# Side-chain swaps in an antibody Fv against N-(5'-phosphoribosyl)anthranilate isomerase

The binder covers a largely helical surface of N-(5'-phosphoribosyl)anthranilate isomerase from Alphaproteobacteria, where aromatic and aliphatic side chains lie among polar and charged ones. Nothing here is measured: every structure and every effect on binding is a prediction.

Target sequence, possibly a single domain of the enzyme: MYNPFIQRIFQSRQARNGGLVRRNIGWVNLFASMEQLEAEVRRRGFHMFVVGDQALILCNSGGLTLVC

Starting Fv: VH: QVQLVESGPGRVKPSQTLSLTCTVSGDSISGGIYPFNWIRQPAGKELEWIGRILSGGSTDYNPSLKSRVTISVDRSKNEFSLTLNSVTAADTAVYFCGRLSEETLRAYWGQGTLVTVSS VL: AIQMTQSPSTLSASVGDRVTITCRASQDVSRLLAWYQQKPGKAPKLLIYDASSLLSGVPTRFSGSGSGTEFTLTISSLQPDDFASYYCQQTRSGRTFGRGTKVEIK

Co-folded model of the target and the binder:
Amino acid sequence: MYNPFIQRIFQSRQARNGGLVRRNIGWVNLFASMEQLEAEVRRRGFHMFVVGDQALILCNSGGLTLVC
Amino acid sequence: QVQLVESGPGRVKPSQTLSLTCTVSGDSISGGIYPFNWIRQPAGKELEWIGRILSGGSTDYNPSLKSRVTISVDRSKNEFSLTLNSVTAADTAVYFCGRLSEETLRAYWGQGTLVTVSS
Amino acid sequence: AIQMTQSPSTLSASVGDRVTITCRASQDVSRLLAWYQQKPGKAPKLLIYDASSLLSGVPTRFSGSGSGTEFTLTISSLQPDDFASYYCQQTRSGRTFGRGTKVEIK
């Protein structure tokens, strides 16, 4: 499902560079849905974390190890 | 200046389908990601959220209405539509359409249209 | 379904008063709570989303706070234009409205 709001997240400099992108969950919920965001993250093979009211998206597909 | 106007029949017979259209002027639907919402309010009662459609076409409906409701968009007419099947007197209400603009962070609402369900 | 309990149902106040309205959710909604203003015969107007974020054009005398299950809308100095009904809406699941609070002239 295509949503321009979701797609713009992955067009940012940080996302193109494989970095970390942060979005407020309330803002995402206002113009899209967390379900749409999760689906796109999965489709790209990226990683998403929820910390408080923030969605943190690591825009690379490297293996993940939780250190702390 | 963005304006929304609800239109449709003021009266619908029980068991029939209620159909409403929300016409948007002063802005284009075709490029946006703006959620469009339908809500309703029976006379003297609380607001009830019916559902929303996102610019990508996905819909999110009130669980109590989900089996009877459809929200759709016609980009060529700059219109959003609400269809509610198998209506009863309980569906009598003022119906409002609304949208939120990401660019301006402003909400835009129609004036509402009364729909009466009666024989 | 997530139920929203709003209090008080009716509030009488004078221009200049500080007005506080409370909303309680039946389960945790994080910060996914909105506030609306509605005048008789008019569409509801969205004031606040994400518990405390004001929409553009909303006067700064309106503020929201809370998270989890308890939320507050505050009008710091009530103006004549603020006599209206106010509704909270949780936006986590099912987007349920509270029953409203009518703010009346004292």

HC and LC mark the binder's heavy and light chains, numbered sequentially rather than by an antibody scheme. Each step is built on and compared with the reference, the best design so far.

## Step 1: HC Gly56 and LC Arg31

HC glycine 56 goes to threonine and LC arginine 31 to tyrosine. The glycine, in CDR-H2, grazes target Tyr2, while the arginine, in CDR-L1, forms a salt bridge with target Asp53.

Per the prediction, the pair appears to compromise binding, so the starting design remains the reference. No reliable pose emerges. Tyrosine cannot supply the charge and threonine may crowd the loop, but their effects cannot be separated.

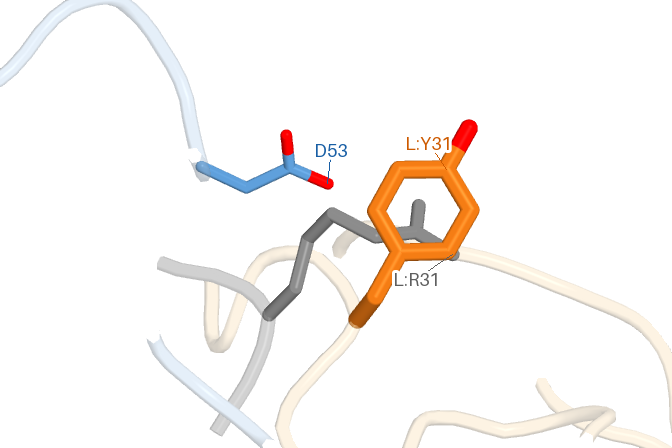
LC arginine 31 to tyrosine near target Asp53, with the old side chain gray, the new one orange and target residues blue. These views use one predicted model apiece and draw its polar contacts as dashes; only those that persist from model to model count as bonds in the text.

## Step 2: HC Ser55

HC serine 55, in CDR-H2 at the fringe of target Asn3 and Pro4, goes to histidine.

Set against the reference, the variant is indistinguishable in predicted binding and is not kept. Histidine packs against target Tyr2, Asn3 and Pro4, hydrogen-bonds to the Tyr2 backbone, and reaches target Gln36 through its own backbone. However, HC Ile33 loses target Phe5 and HC Ser58 loses its bond to Gln36, so gains and losses may cancel.

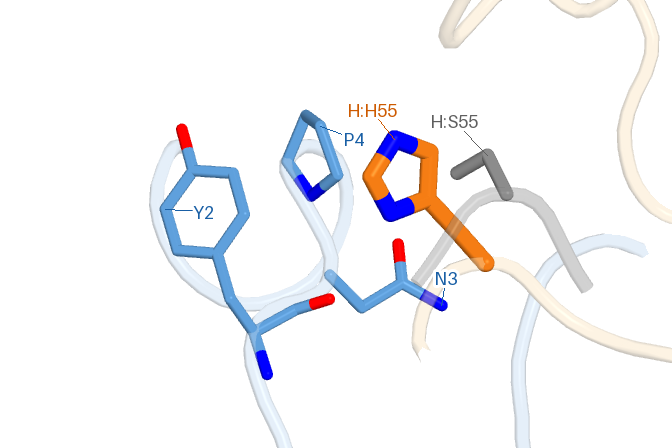
HC serine 55 to histidine, with target Tyr2, Asn3 and Pro4.

## Step 3: HC Gly56 and LC Arg31

HC glycine 56, which skims target Tyr2, goes to alanine. LC arginine 31, the partner of target Asp53, again goes to tyrosine.

The predicted consequence is weakened binding, and the reference stands. Again the complex cannot be placed with confidence. The shared tyrosine is a suspect, but both attempts also remove a glycine, whose backbone freedom even alanine cannot match.

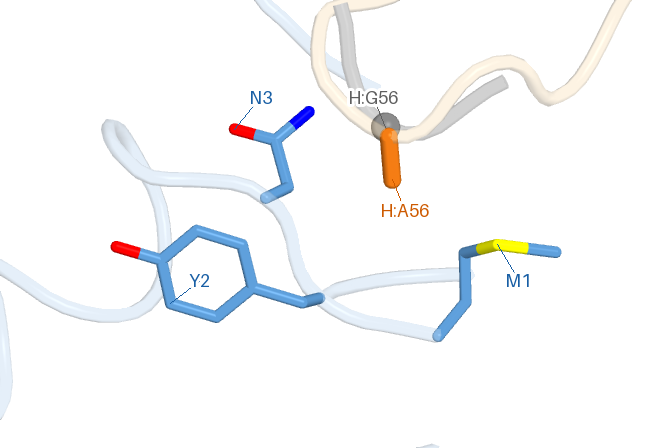
HC glycine 56 to alanine, with target Met1, Tyr2 and Asn3.

## Step 4: LC Tyr49

LC tyrosine 49 goes to tryptophan. This framework residue rests against target Trp27 and Leu30.

There is reason to expect that the swap makes binding much stronger, and it enters the reference. Tryptophan keeps those partners and adds target Gly26, while HC Ile33 picks up target Phe31. Glycine leaves the helix surface exposed, and the broader indole ring probably covers it more fully.

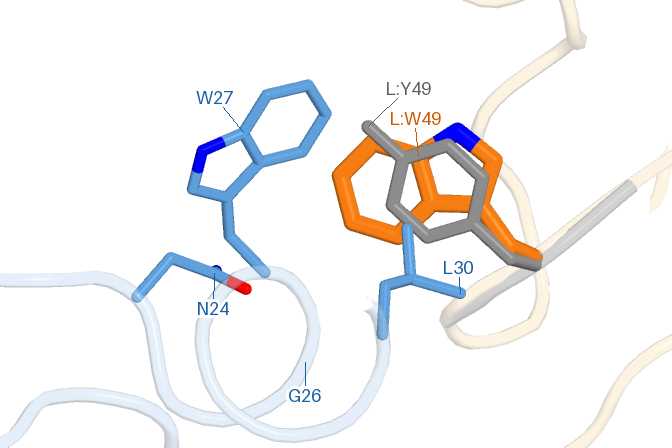
LC tyrosine 49 to tryptophan, with target Asn24, Gly26, Trp27 and Leu30.

## Step 5: HC Ile33

HC isoleucine 33, in CDR-H1, goes to serine. The isoleucine nestles among target Pro4, Phe5 and Phe31.

Predicted binding drops sharply, and the swap is discarded. Serine holds no lasting contact with the target. HC Leu105 gains target Phe31, but LC Thr91 loses a hydrogen bond to target Asn29. A small hydroxyl side chain likely leaves this hydrophobic cluster underfilled.

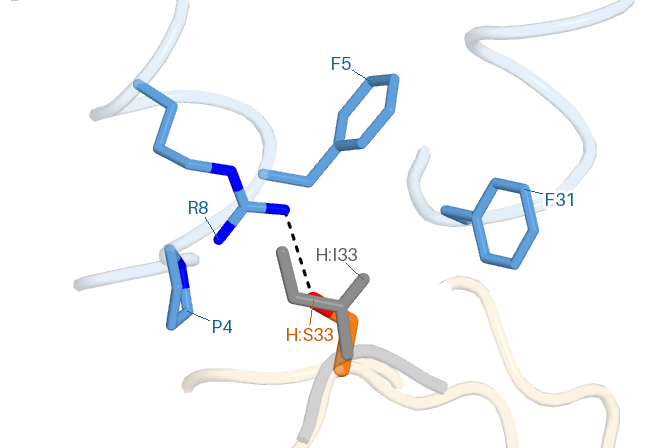
HC isoleucine 33 to serine, with target Pro4, Phe5, Arg8 and Phe31.

## Step 6: HC Pro35

HC proline 35, a CDR-H1 residue lying against target Phe31, goes to valine.

Put simply, the swap is predicted to make the binder stick more tightly, and it is carried forward. Valine touches the same ring, and HC Leu105 now reaches it too. The branched side chain, or release from proline's backbone constraint, may let the binder close more snugly around Phe31.

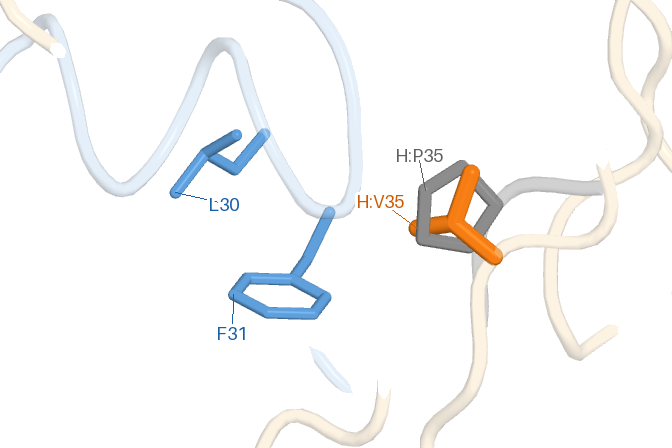
HC proline 35 to valine, with target Leu30 and Phe31.

## Step 7: HC Ile33

HC isoleucine 33 goes to serine, now alongside HC Val35. The isoleucine still contacts target Pro4, Phe5 and Phe31.

Per the model, the swap appears to compromise binding severely, so isoleucine stays. This time serine touches Phe5 and hydrogen-bonds to target Arg8, but Pro4 and Phe31 are lost. The polar bond seems a poor substitute for buried hydrocarbon.

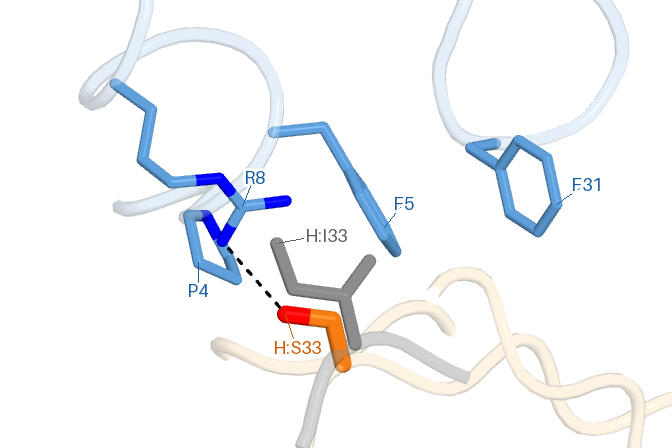
HC isoleucine 33 to serine, with target Pro4, Phe5, Arg8 and Phe31.

## Step 8: HC Gly56

HC glycine 56, only lightly touching target Tyr2 and Pro4, goes to isoleucine.

Compared with the reference, the variant is far inferior in computed binding and is set aside. Isoleucine packs against target Asn3 and Pro4, but HC Ile33, Leu54 and Ser55 lose target Phe31, Ala32 and Pro4, respectively. A side chain here probably displaces the loop, which also fits steps 1 and 3.

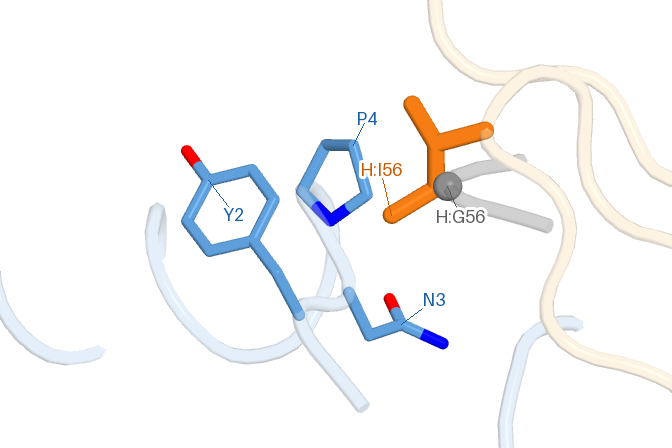
HC glycine 56 to isoleucine, with target Tyr2, Asn3 and Pro4.

## Step 9: HC Ile33 and HC Leu105

HC isoleucine 33 goes to glutamate and HC leucine 105 to methionine. The isoleucine contacts target Pro4, Phe5 and Phe31; the leucine, in CDR-H3, contacts target Trp27 and Phe31.

The expected consequence is weakened binding, and neither swap is kept. Glutamate retains Pro4 and Phe5 and forms a salt bridge with target Arg8, but loses Phe31. Methionine retains only Phe31. A charge may suit the hydrophobic cluster poorly, although either swap could be responsible.

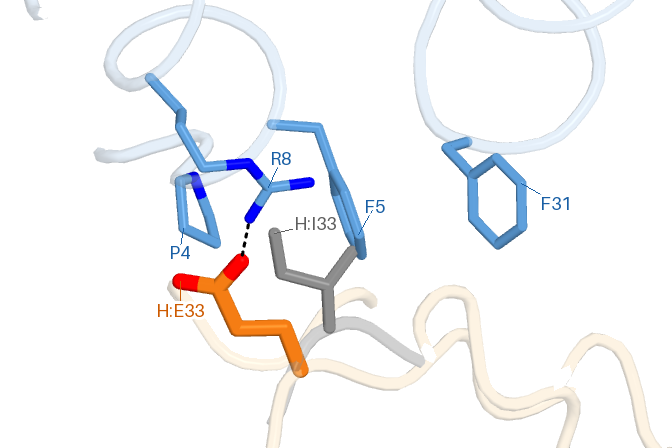
HC isoleucine 33 to glutamate, with target Pro4, Phe5, Arg8 and Phe31.

## Step 10: HC Glu102 and LC Thr91

HC glutamate 102 goes to valine and LC threonine 91 to serine. The glutamate, in CDR-H3, lies against target Phe5, Trp27 and Phe31 and pairs with target Arg8. The threonine, in CDR-L3, hydrogen-bonds to target Asn29 through backbone and side chain.

The pair is expected to make binding much weaker, leaving the reference unchanged. Without a trustworthy pose, the cause stays open. Branched valine may fit badly among the rings, or serine may hold its hydroxyl less firmly in place.

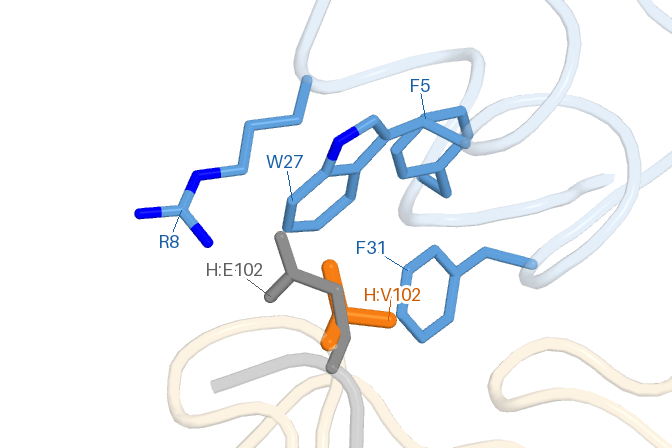
HC glutamate 102 to valine, with target Phe5, Arg8, Trp27 and Phe31.

## Step 11: HC Glu102 and HC Leu105

HC glutamate 102 goes to alanine and HC leucine 105 to serine. Both touch target Trp27 and Phe31, and the glutamate also contacts target Phe5 and Arg8.

Predicted binding rises, and both swaps join the reference. Alanine keeps Phe5 and Phe31, while serine merely brushes Trp27. HC Glu103 takes over the Arg8 salt bridge, HC Ile33 trades Phe31 for Arg8, and LC Trp49 gains target Asn24. LC Arg31 loses its packing against target Asp53. Smaller side chains may let CDR-H3 settle without burying an acid among rings, but neither swap can be credited alone.

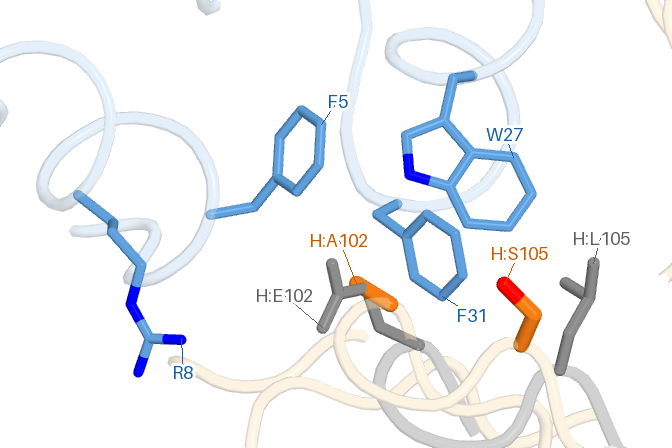
HC glutamate 102 to alanine and leucine 105 to serine, with target Phe5, Arg8, Trp27 and Phe31.

## Step 12: HC Ser55

HC serine 55, now packed against target Pro4, goes to threonine.

In plain terms, the binder is predicted to stick less tightly, so serine stays. Threonine makes only glancing contact with Pro4. Since the larger histidine is tolerated in step 2, branching next to the backbone is a likelier problem than size.

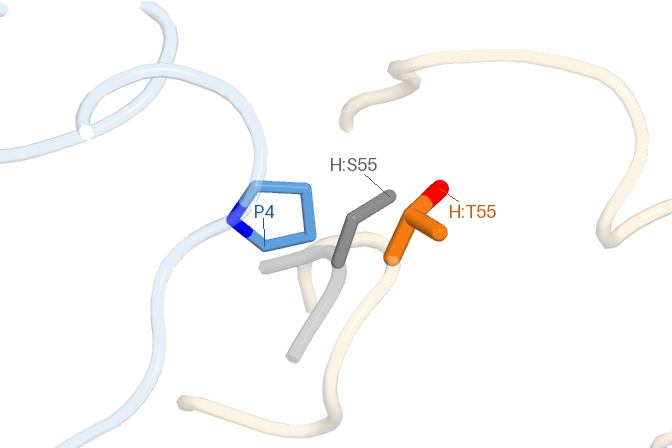
HC serine 55 to threonine, with target Pro4.

## Step 13: HC Leu100 and LC Asp50

HC leucine 100 and LC aspartate 50 both go to asparagine. The leucine, in CDR-H3, contacts target Phe31. The aspartate, in CDR-L2, hydrogen-bonds to target Asn24, touches target Gly26 and sits near the like-charged target Asp53.

Per the calculation, the pair appears to compromise binding and is dropped. LC Asn50 keeps its partners and adds a hydrogen bond to Asp53, against which LC Arg31 packs again. HC Asn100 still meets Phe31. Burying an amide there may outweigh the relief of charge repulsion, though neither swap is tested alone.

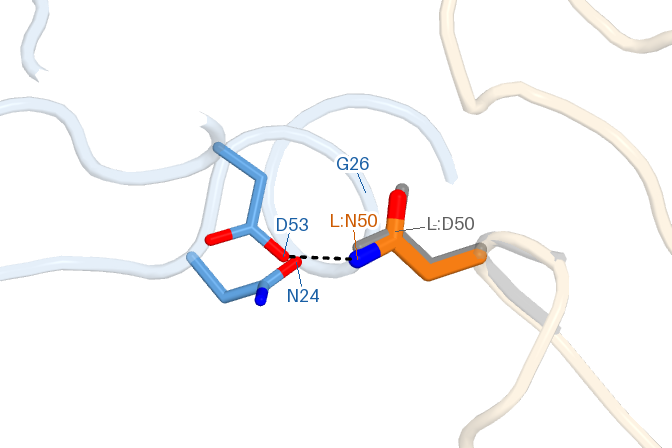
LC aspartate 50 to asparagine, with target Asn24, Gly26 and Asp53.

## Step 14: HC Arg52

HC arginine 52, in CDR-H2, goes to leucine. The arginine hydrogen-bonds to the backbone of target Asn29, Leu30 and Ala32.

Next to the reference, modelled binding is far inferior, and arginine is retained. Leucine finds no stable contact. HC Ser55 loses target Pro4, and HC Ser58 loses target Met1 and Gln36. HC Leu100 gains target Trp27 and Leu30, and the HC Ala102 backbone bonds to Trp27, without making up the loss. Arginine probably anchors the loop by capping carbonyls at the helix end, which leucine cannot do.

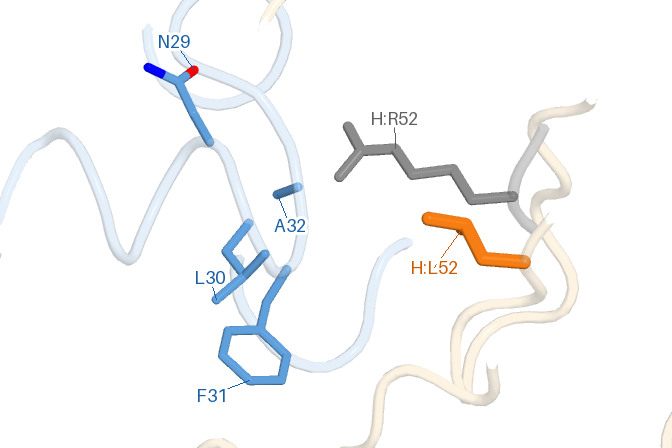
HC arginine 52 to leucine, with target Asn29, Leu30, Phe31 and Ala32.

## Step 15: HC Leu100 and LC Leu32

HC leucine 100, against target Phe31, goes to phenylalanine. LC leucine 32, in CDR-L1 against target Asn29, goes to tyrosine.

The computed consequence is greatly weakened binding, and the reference holds. Phenylalanine spans target Trp27, Leu30 and Phe31, while tyrosine shifts to target Ile25. LC Thr91 loses its hydrogen bonds to Asn29, and HC Ser58 loses target Met1. Either ring, or both, may push the helix out of position.

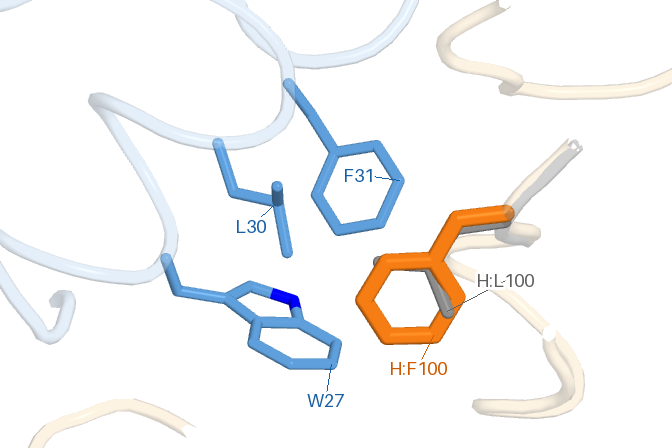
HC leucine 100 to phenylalanine, with target Trp27, Leu30 and Phe31.

## Step 16: HC Glu103

HC glutamate 103, in CDR-H3, goes to glutamine. The glutamate lies along target Arg8 and forms a salt bridge with it.

There is reason to expect binding that is neither stronger nor weaker, so the reference is unchanged. Glutamine scarcely reaches Arg8. The bridge apparently contributes little, perhaps because water competes for both charges.

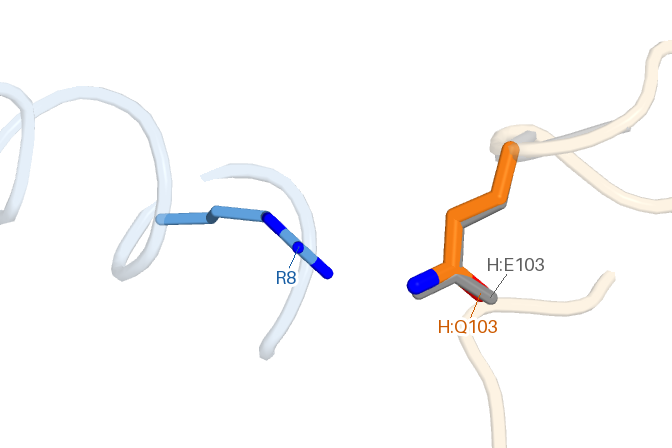
HC glutamate 103 to glutamine, with target Arg8.

## Step 17: HC Ala102

HC alanine 102, tucked against target Phe5 and Phe31, goes to serine.

Predicted binding stays level, and alanine remains. Serine keeps both rings, although HC Ser58 loses target Met1. Small size seems to matter more here than strict hydrophobicity.

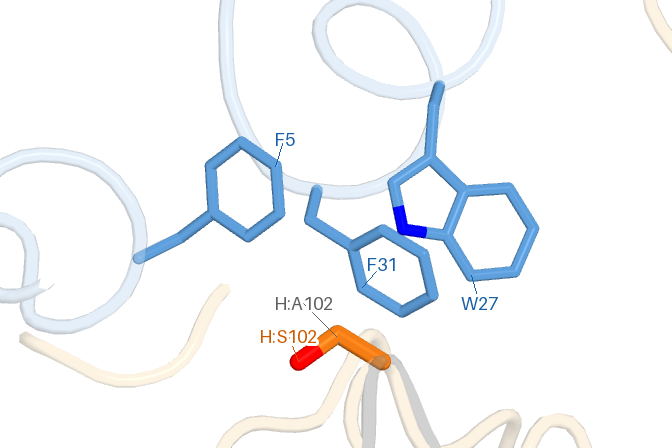
HC alanine 102 to serine, with target Phe5, Trp27 and Phe31.

## The final design

The best design is the reference from step 11. It carries LC tyrosine 49 to tryptophan, HC proline 35 to valine, HC glutamate 102 to alanine and HC leucine 105 to serine. Its predicted binding is far better than at the start, and confidence in the modelled interface is moderate.

Final Fv: VH: QVQLVESGPGRVKPSQTLSLTCTVSGDSISGGIYVFNWIRQPAGKELEWIGRILSGGSTDYNPSLKSRVTISVDRSKNEFSLTLNSVTAADTAVYFCGRLSAETSRAYWGQGTLVTVSS VL: AIQMTQSPSTLSASVGDRVTITCRASQDVSRLLAWYQQKPGKAPKLLIWDASSLLSGVPTRFSGSGSGTEFTLTISSLQPDDFASYYCQQTRSGRTFGRGTKVEIK

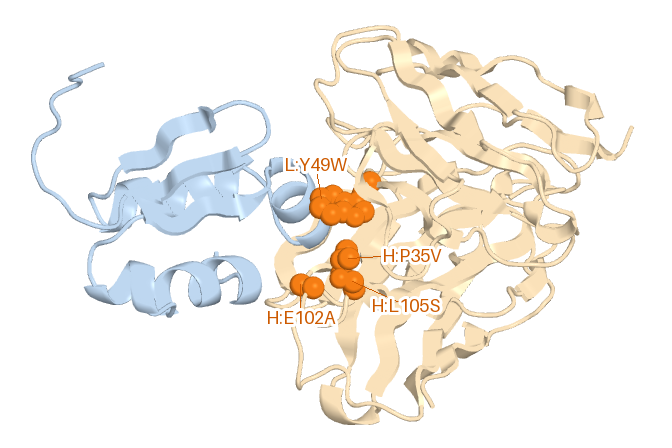
The whole final complex, with the target pale blue, the binder pale orange and side chains that differ from the start as orange spheres.

## What this target wants from a binder

The predictions favor fitted hydrophobic cover. A broad aromatic, LC Trp49, suits target Gly26, Trp27 and Leu30. Aliphatic side chains suit target Pro4, Phe5 and Phe31, with HC Ile33 against the first two and HC Val35 and Leu100 against the last. Small residues are favored at HC 102 and 105, on the evidence of a joint swap.

The main polar anchor appears to be HC Arg52, donating hydrogen bonds to the backbone around target Leu30. LC Thr91 at target Asn29 and LC Arg31 at target Asp53 are prudent to keep, though neither is tested alone. The salt bridge to target Arg8 looks optional.

The predictions argue against polar residues at HC 33, side chains at HC 56, threonine at HC 55, and aromatic rings placed together at HC 100 and LC 32. A new contact is not enough if it costs the neighboring residues theirs.